This site asks a binder to cover hydrophobic and aromatic side chains on a set of helices while accommodating the charged groups scattered among them. Burying nonpolar surface generally favors binding, but burying a charge without a partner carries a cost.

The target is a bacterial bAvd-like domain-containing protein, and the binder is a 66-residue, three-helix minibinder. Every structure and outcome here is computed, and none is measured.

Target sequence: MSYKNSSSKSDHTHTHARAHTHTDSIFDIPIFAKLYEFYKNLSVYILSFPKIKRYTIGQKLDKTTLEIFKNIISAAYISGEQKLPAIEKAITNVNFLKILIRLAKDTKALDNKKYILLEQDLQEIGRMLGGWKKSVSKEGTF

Starting binder sequence: DEELRILLFIMGYFHEHQLREFRKDGDPRDRIFMLQVVDRLEREYPDELTDEDRRVIAEIRRVAES

Predicted starting complex, target first:
Amino acid sequence: MSYKNSSSKSDHTHTHARAHTHTDSIFDIPIFAKLYEFYKNLSVYILSFPKIKRYTIGQKLDKTTLEIFKNIISAAYISGEQKLPAIEKAITNVNFLKILIRLAKDTKALDNKKYILLEQDLQEIGRMLGGWKKSVSKEGTF
Amino acid sequence: DEELRILLFIMGYFHEHQLREFRKDGDPRDRIFMLQVVDRLEREYPDELTDEDRRVIAEIRRVAES
């Protein structure tokens, strides 16, 4: 293998991924992996949108997803009770994204098969965020 | 810039966790997606990429073409 194995719990830093230096704990968070897969699929599906819809609802889908990444990354680095606002923002943005993908389907930018796949991913991400919120809330009440 | 940082995180995740499987399985979505990310980085943030960022981008492009 020409590259260092980085797909497992590597015991040394990955020199080829400077932007991700010693933040490998965030890459191990299951919700990040799930959001990554969602965004990958969404980005590919947007290429098939009619041109005008790519620049309207397509851009809104993209920006909202990047905002969820921001919320999750922030929550991962913030200590204690301040995690809750970031997690709640992520939940709000996931719910907004569910509305947007439904709109994309209803306006024919996104076919029903692709809509179902994206919606399933968002439901799972929502469950993960809800669990994370609950976990942080329990720590705060102890 | 927050968009820049998030796109670099996504590229880093791909580089760390997906690159080997990308080459082996040939899933076209992986190639299409990551080429979109690296194109966007170079198009929108050309002066903000480090030499290391450019090396990672070059590696991704090389694997995507093989």
């Amino acid at each position: 293998m020409s590259y260092k194995n980085s797909s497992s719990k590597s015991d040394h830093t990955h020199t080829h991924a400077r932007a991700h230096t010693h933040t490998d704990s965030i890459f191990d968070i299951p919700i990040f992996a799930k959001l990554y897969e969602f965004y990958k699929n969404l980005s590919v599906y947007i290429l098939s949108f009619p041109k005008i819809k790519r620049y309207t609802i397509g851009q809104k889908l993209d920006k909202t997803t990047l905002e969820i990444f921001k919320n999750i990354i922030s929550a991962a680095y913030i200590s204690g009770e301040q995690k809750l606002p970031a997690i709640e923002k992520a939940i709000t943005n996931v719910n907004f994204l569910k509305i947007l993908i439904r709109l994309a389907k209803d306006t024919k930018a996104l076919d029903n098969k692709k809509y179902i796949l994206l919606e399933q991913d968002l439901q799972e991400i929502g469950r993960m965020l809800g669990g994370w919120k609950k976990s942080v809330s329990k720590e705060g009440t102890f | 810039d927050e968009e820049l940082r998030i796109l670099l995180f996504i590229m880093g995740y791909f580089h760390e966790h997906q690159l080997r499987e990308f080459r082996k399985d040939g899933d076209p979505r992986d190639r299409i997606f990551m080429l979109q990310v690296v194109d966007r980085l170079e198009r929108e943030y050309p002066d903000e990429l480090t030499d290391e960022d450019r090396r990672v981008i070059a590696e991704i492009r090389r694997v995507a073409e093989s």

The binder's first two helices form the interface. Each trial makes several swaps in the running best, initially the starting design. Residues belong to the binder unless identified as the target's.

## Trial 1: Positions 13, 29 and 36

Phenylalanine goes in place of Tyr13, which packs against target Phe27, Phe32, Ala33 and Tyr36. Lysine replaces Arg29, which hydrogen-bonds to target Asn41 and touches target Val44, and threonine replaces Gln36, a neighbor of target Leu47.

The variant ranks far worse. Lys29 preserves the old contacts, but Phe13 keeps only target Tyr36, and Thr36 hardly reaches target Leu47. The binder shifts, pulling Glu16 and His17 off target Phe27. Losing this aromatic patch is a plausible cause.

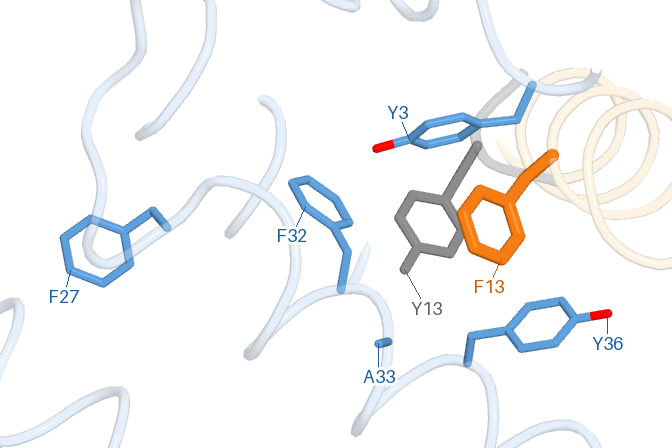
Phenylalanine (new, orange) in place of Tyr13 (old, gray), with target Phe27, Phe32, Ala33 and Tyr36 (blue). These views use one predicted model apiece and draw its polar contacts as dashes; the text follows the consensus of the predictions, so the two can differ.

## Trial 2: Positions 33 and 52

Histidine takes the place of Phe33, which lies against target Tyr36, Tyr39, Lys40 and Ser43. Arginine replaces Glu52, a third-helix residue touching target Arg18.

Predicted affinity falls sharply, and no reliable binding arrangement emerges. Without one, the contacts cannot show whether either swap or their combination is responsible.

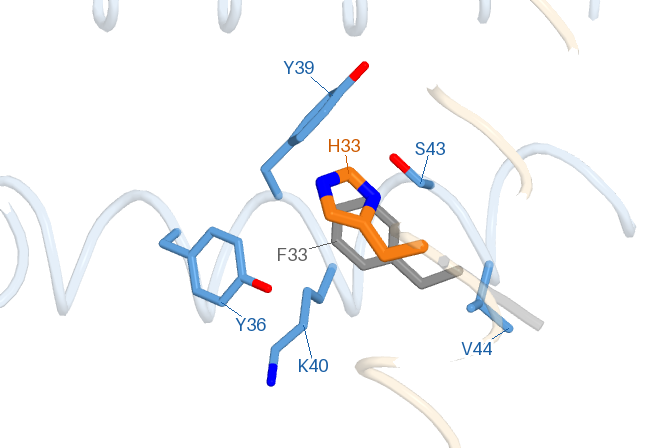
Histidine in place of Phe33, with target Tyr36, Tyr39, Lys40 and Ser43.

## Trial 3: Positions 14, 15 and 50

Asparagine replaces Phe14, which packs against target Tyr36. Threonine replaces His15 and tyrosine replaces the loop residue Thr50, neither in steady contact with the target.

This design ranks far worse, and its placement is uncertain. Asparagine may be too small and polar to cover the target's ring.

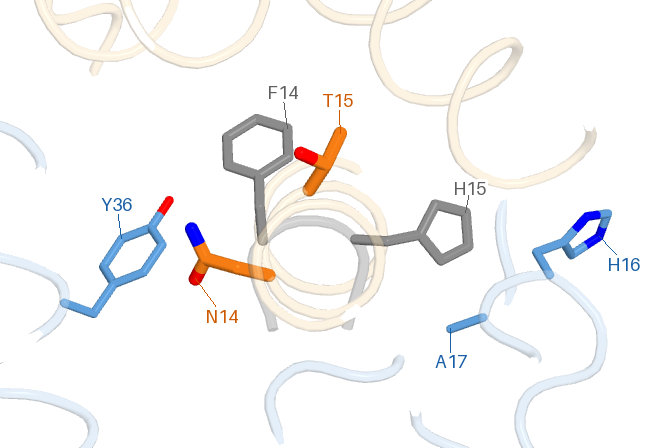
Asparagine and threonine in place of Phe14 and His15, overlaid on the earlier pose, with target His16, Ala17 and Tyr36.

## Trial 4: Positions 18, 33 and 59

Methionine goes in place of Gln18 and tyrosine in place of Phe33, both of which touch target Tyr36. Tryptophan replaces Glu59, outside the interface.

Predicted affinity drops steeply, with no dependable model of the complex. The added hydroxyl might crowd position 33, but the other swaps could matter as much.

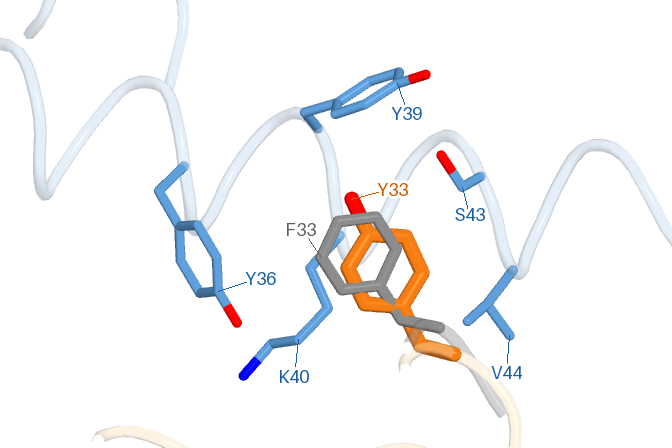
Tyrosine in place of Phe33, overlaid on the earlier pose, with target Tyr36, Tyr39 and Lys40.

## Trial 5: Positions 18, 20 and 33

The same neighbors of target Tyr36 change, with tyrosine in place of Gln18 and serine in place of Phe33. Glutamine replaces Arg20, which has no steady target partner.

The result ranks far worse, and the binder cannot be placed with confidence. Serine probably leaves a gap where the ring sat.

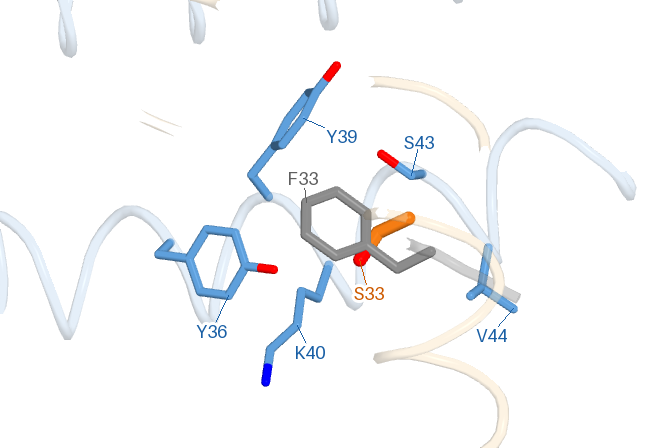
Serine in place of Phe33, with target Tyr36, Tyr39, Lys40 and Ser43.

## Trial 6: Positions 33 and 36

Histidine again replaces Phe33 beside target Tyr36 and Tyr39, now with leucine in place of Gln36, which touches target Leu47.

The ranking is about level, so the starting design remains the running best. His33 keeps the ring's contacts except target Ser43, which Leu36 picks up alongside target Leu47. Ile6 gains target Leu66, while Arg40 loses its hydrogen bond to target Tyr39. Gains and losses may cancel, and histidine alone seems insufficient to explain trial 2.

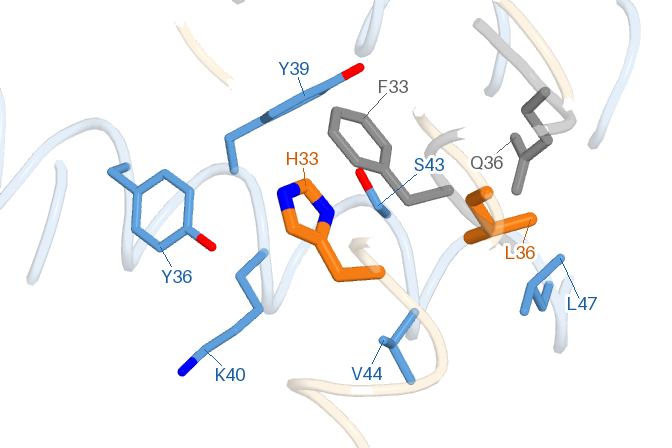
Histidine and leucine in place of Phe33 and Gln36, with target Tyr36, Tyr39, Ser43 and Leu47.

## Trial 7: Positions 13, 14 and 15

Leucine replaces Tyr13 in the patch around target Phe27, and valine replaces Phe14 against target Tyr36. Glutamine goes in place of His15, which lacks a steady contact.

A large fall in predicted affinity follows, with no trustworthy pose. Smaller aliphatic groups may cover this aromatic surface less well than rings do.

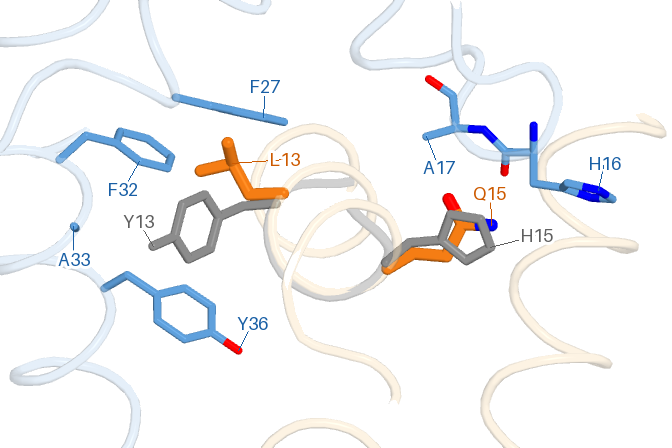
Leucine and glutamine in place of Tyr13 and His15, overlaid on the earlier pose, with target Phe27, Phe32 and Tyr36.

## Trial 8: Positions 5, 9 and 16

Alanine goes in place of Phe9, which touches target Ile73, and glutamine in place of Glu16, which touches target Phe27. Methionine replaces Arg5, outside the interface.

The variant ranks better and becomes the running best, with all three swaps carried forward. Met5 makes no steady contact, Ala9 only grazes the target, Gln16 stays on target Phe27, and Ile6 gains target Leu66. Removing bulk may let the helix settle, and neutral glutamine may suit a region containing target Asp24 and Asp28. Neither effect is isolated.

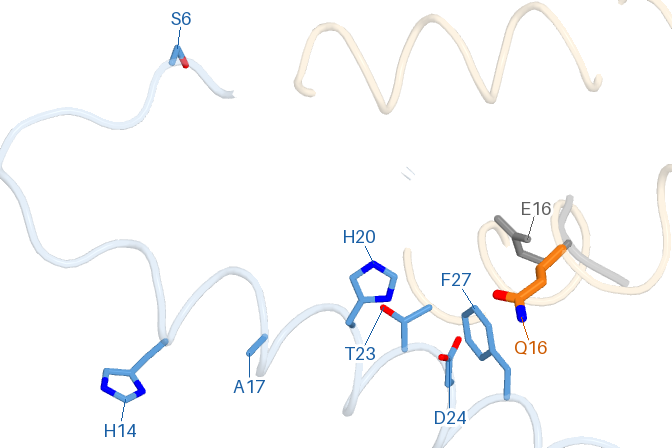
Glutamine in place of Glu16, with target Asp24 and Phe27.

## Trial 9: Positions 3, 6 and 40

Methionine replaces Glu3, which brushes target Leu66, and leucine replaces Ile6, which packs against target Leu66, Phe69 and Lys70. Glutamine replaces Arg40, which hydrogen-bonds to target Tyr39 and forms a salt bridge with target Asp62.

Predicted affinity falls a long way, and the pose becomes uncertain. Glutamine cannot form that salt bridge, and leucine branches differently from isoleucine; either could contribute.

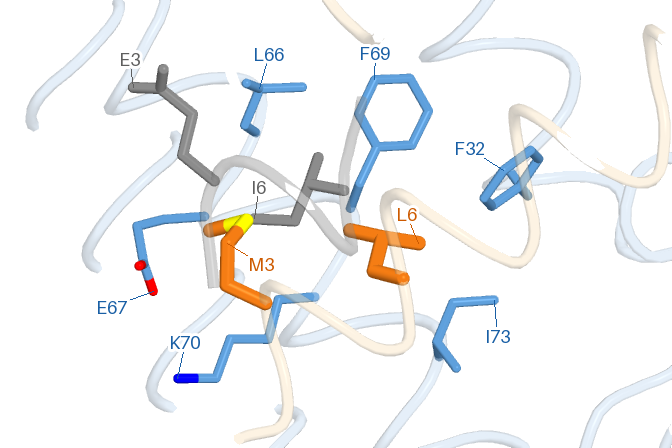
Leucine and methionine in place of Ile6 and Glu3, with target Leu66, Phe69 and Lys70.

## Trial 10: Positions 17 and 29

Tyrosine goes in place of His17, which touches target Phe27. Aspartate replaces Arg29, the hydrogen-bond partner of target Asn41.

The pair ranks worse. Tyr17 still meets target Phe27 and Asp29 still touches target Val44, but the hydrogen bond disappears. Aspartate, shorter and unable to donate such a bond, is the likelier cause.

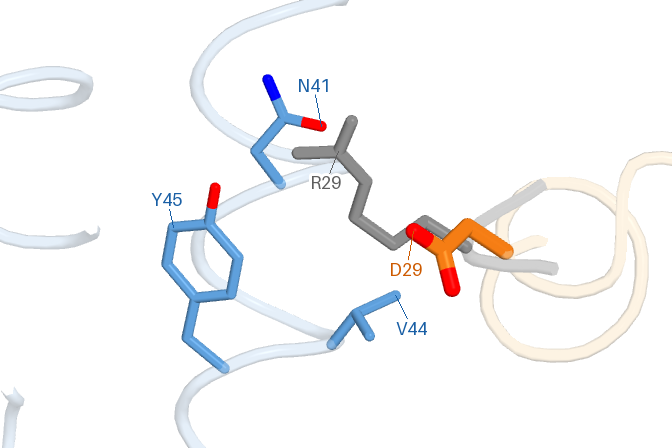
Aspartate in place of Arg29, with target Asn41, Val44 and Tyr45.

## Trial 11: Positions 13, 14 and 17

Methionine replaces Tyr13 and phenylalanine replaces His17, both neighbors of target Phe27. Lysine goes in place of Phe14, against target Tyr36.

This combination ranks far worse. The binder moves, Met13 keeps only target Phe27, and Gln16, Phe17 and Gln18 lose their hold on the target. Lys14 sits close to target Lys40, so repulsion probably compounds the lost packing.

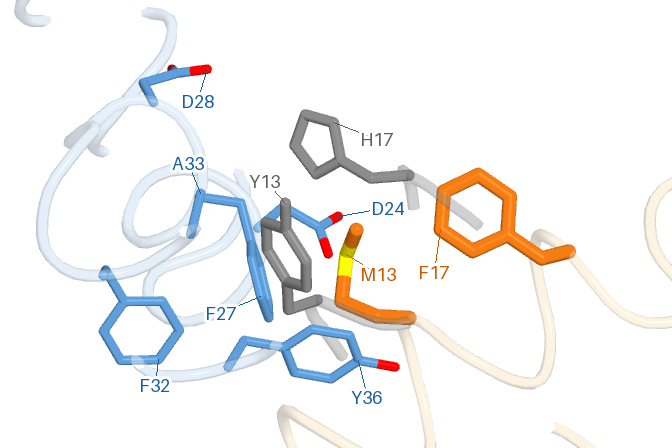
Methionine and phenylalanine in place of Tyr13 and His17, with target Phe27, Phe32, Ala33 and Tyr36.

## Trial 12: Positions 29 and 32

Aspartate again replaces Arg29, beside target Asn41 and Val44. Threonine goes in place of Ile32, which also packs against that valine.

Predicted affinity falls substantially. The hydrogen bond to target Asn41 is gone, the pose shifts, and Thr32 only skims target Val44 and Leu47. Shortening both side chains together may loosen this end of the second helix.

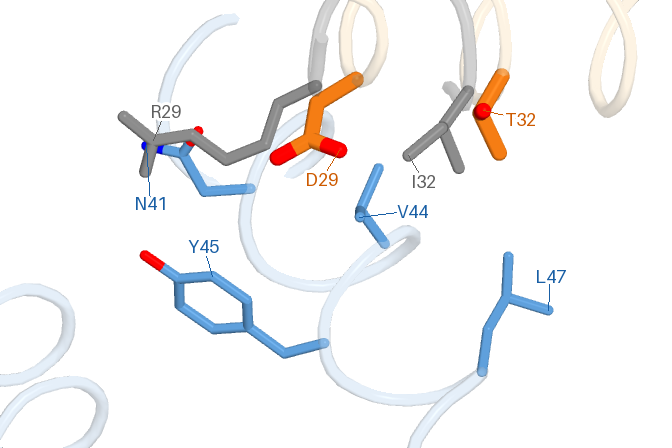
Aspartate and threonine in place of Arg29 and Ile32, with target Asn41, Val44 and Leu47.

## Trial 13: Positions 21, 36 and 52

Leucine goes in place of Gln36, against target Leu47. Arginines replace Glu21 and Glu52, neither of which has a steady target contact in the running best.

Predicted affinity rises, and all three swaps enter the running best. In a shifted pose, Leu36 covers target Ser43 and Leu47, while Arg21 forms a salt bridge with target Glu37 despite lying near target Lys40. Both additions could help. Arg52 makes no steady contact, and its presence here suggests that it does not explain trial 2 alone either.

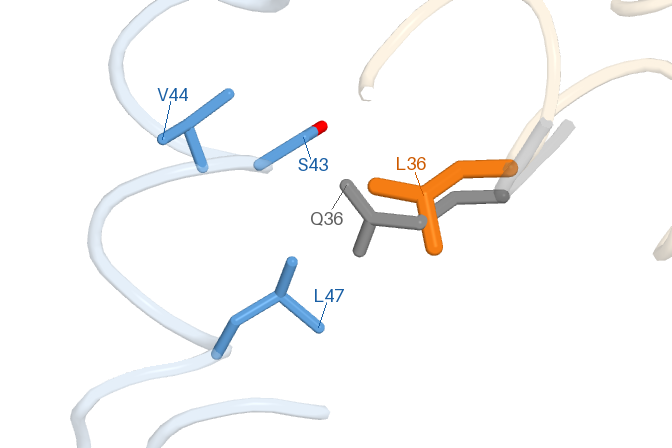
Leucine in place of Gln36, with target Ser43, Val44 and Leu47.

## Trial 14: Positions 17 and 32

Lysine takes the place of His17, against target Phe27, and threonine replaces Ile32, against target Val44.

The design ranks better, making it the running best with both swaps. The pose shifts, and Lys17 keeps the ring contact while adding a salt bridge to target Asp28. That is the likely gain, since lysine offers both a nonpolar stem and a charged tip. Thr32 stays on target Val44, perhaps tolerated here because Arg29 remains.

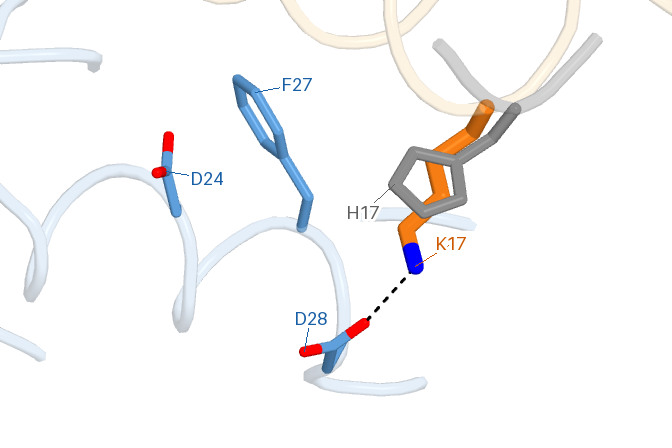
Lysine in place of His17, with target Asp24, Phe27 and Asp28.

## Trial 15: Positions 2, 47 and 50

Asparagine replaces Glu2, which packs against target Lys70 and forms a salt bridge with it. In a loop outside the interface, glutamate replaces Asp47 and asparagine replaces Thr50.

Predicted affinity holds roughly steady, and the running best stands. Asn2 keeps the packing without the salt bridge, suggesting that this charge pair contributes little.

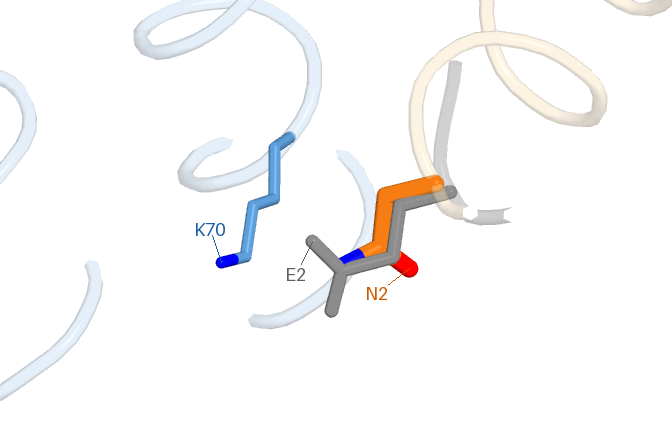
Asparagine in place of Glu2, with target Lys70.

## Trial 16: Positions 2, 36 and 52

Glutamine goes in place of Glu2, the partner of target Lys70, and methionine in place of Leu36, against target Ser43 and Leu47. Phenylalanine replaces Arg52, outside the interface.

The variant ranks about the same and is not kept. Gln2 touches target Lys70 without a salt bridge, and Met36 reproduces leucine's contacts. Either nonpolar side chain appears to serve at position 36.

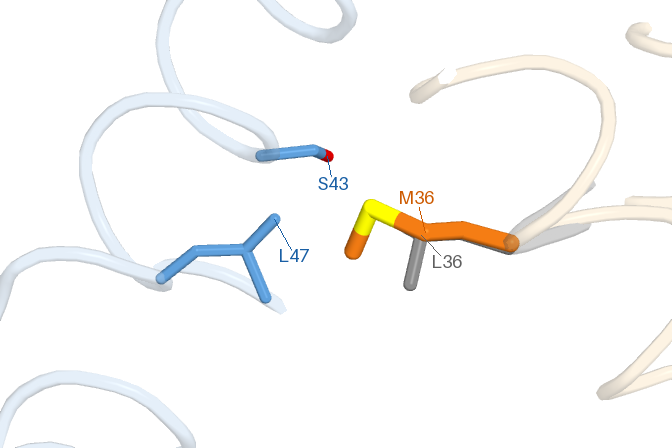
Methionine in place of Leu36, with target Ser43 and Leu47.

## Trial 17: Positions 32 and 50

Alanine replaces Thr32, which packs against target Val44, and serine replaces Thr50, which has no steady target contact.

Predicted affinity falls. Ala32 scarcely reaches the valine and Ser50 stays out of the interface, so position 32 probably needs more than a methyl group.

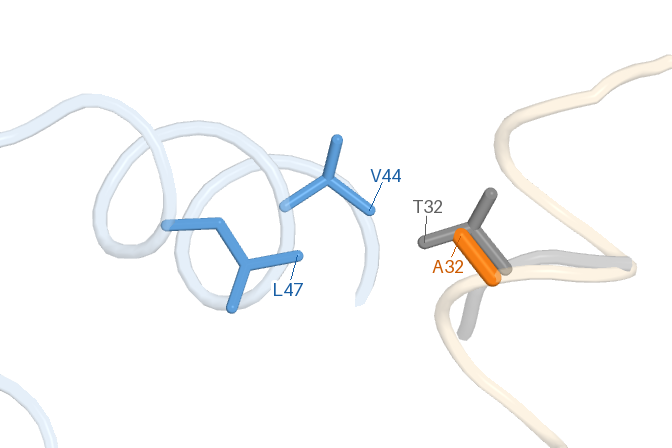
Alanine in place of Thr32, with target Val44 and Leu47.

## What the target wants

The overall best is the design from trial 14, which ranks far better than the start and has a confidently predicted interface. It carries Met5, Ala9, Gln16, Lys17, Arg21, Thr32, Leu36 and Arg52. In this model, Arg21 remains near target Lys40 but no longer shows its salt bridge.

Final binder sequence: DEELMILLAIMGYFHQKQLRRFRKDGDPRDRTFMLLVVDRLEREYPDELTDRDRRVIAEIRRVAES

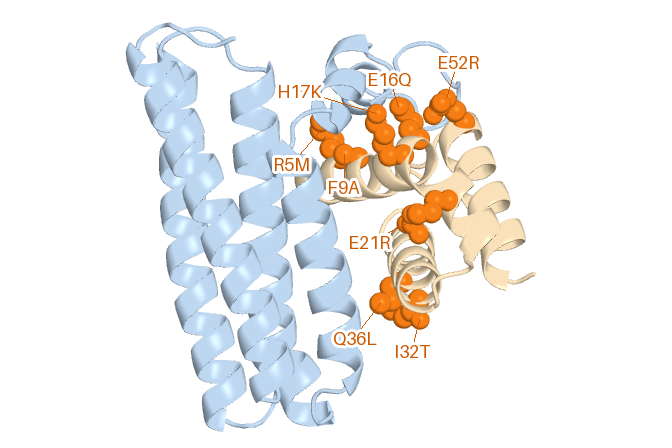
The final complex, with the target in pale blue, the binder in pale orange and side chains that differ from the start as orange spheres.

Because swaps came in groups, preferences at single positions are inferences. On the first helix, the predictions favor tyrosine at 13 among the target's aromatic rings, with nonpolar Ile6 and Ile10 against target Phe69. They also favor a small residue at 9, glutamine at 16, and lysine at 17 to span target Phe27 and Asp28.

On the second helix, they favor a long hydrogen-bond donor at 29 for target Asn41, threonine or isoleucine at 32, phenylalanine or possibly histidine at 33, and leucine or methionine at 36. Asp30 and Arg40 supply charge partners for target Lys40 and Asp62, whereas the charge at position 2 appears dispensable.

The predictions argue against replacing Tyr13 or Phe14, especially with lysine at 14, near target Lys40. They also disfavor aspartate at 29, alanine at 32, and serine or tyrosine at 33.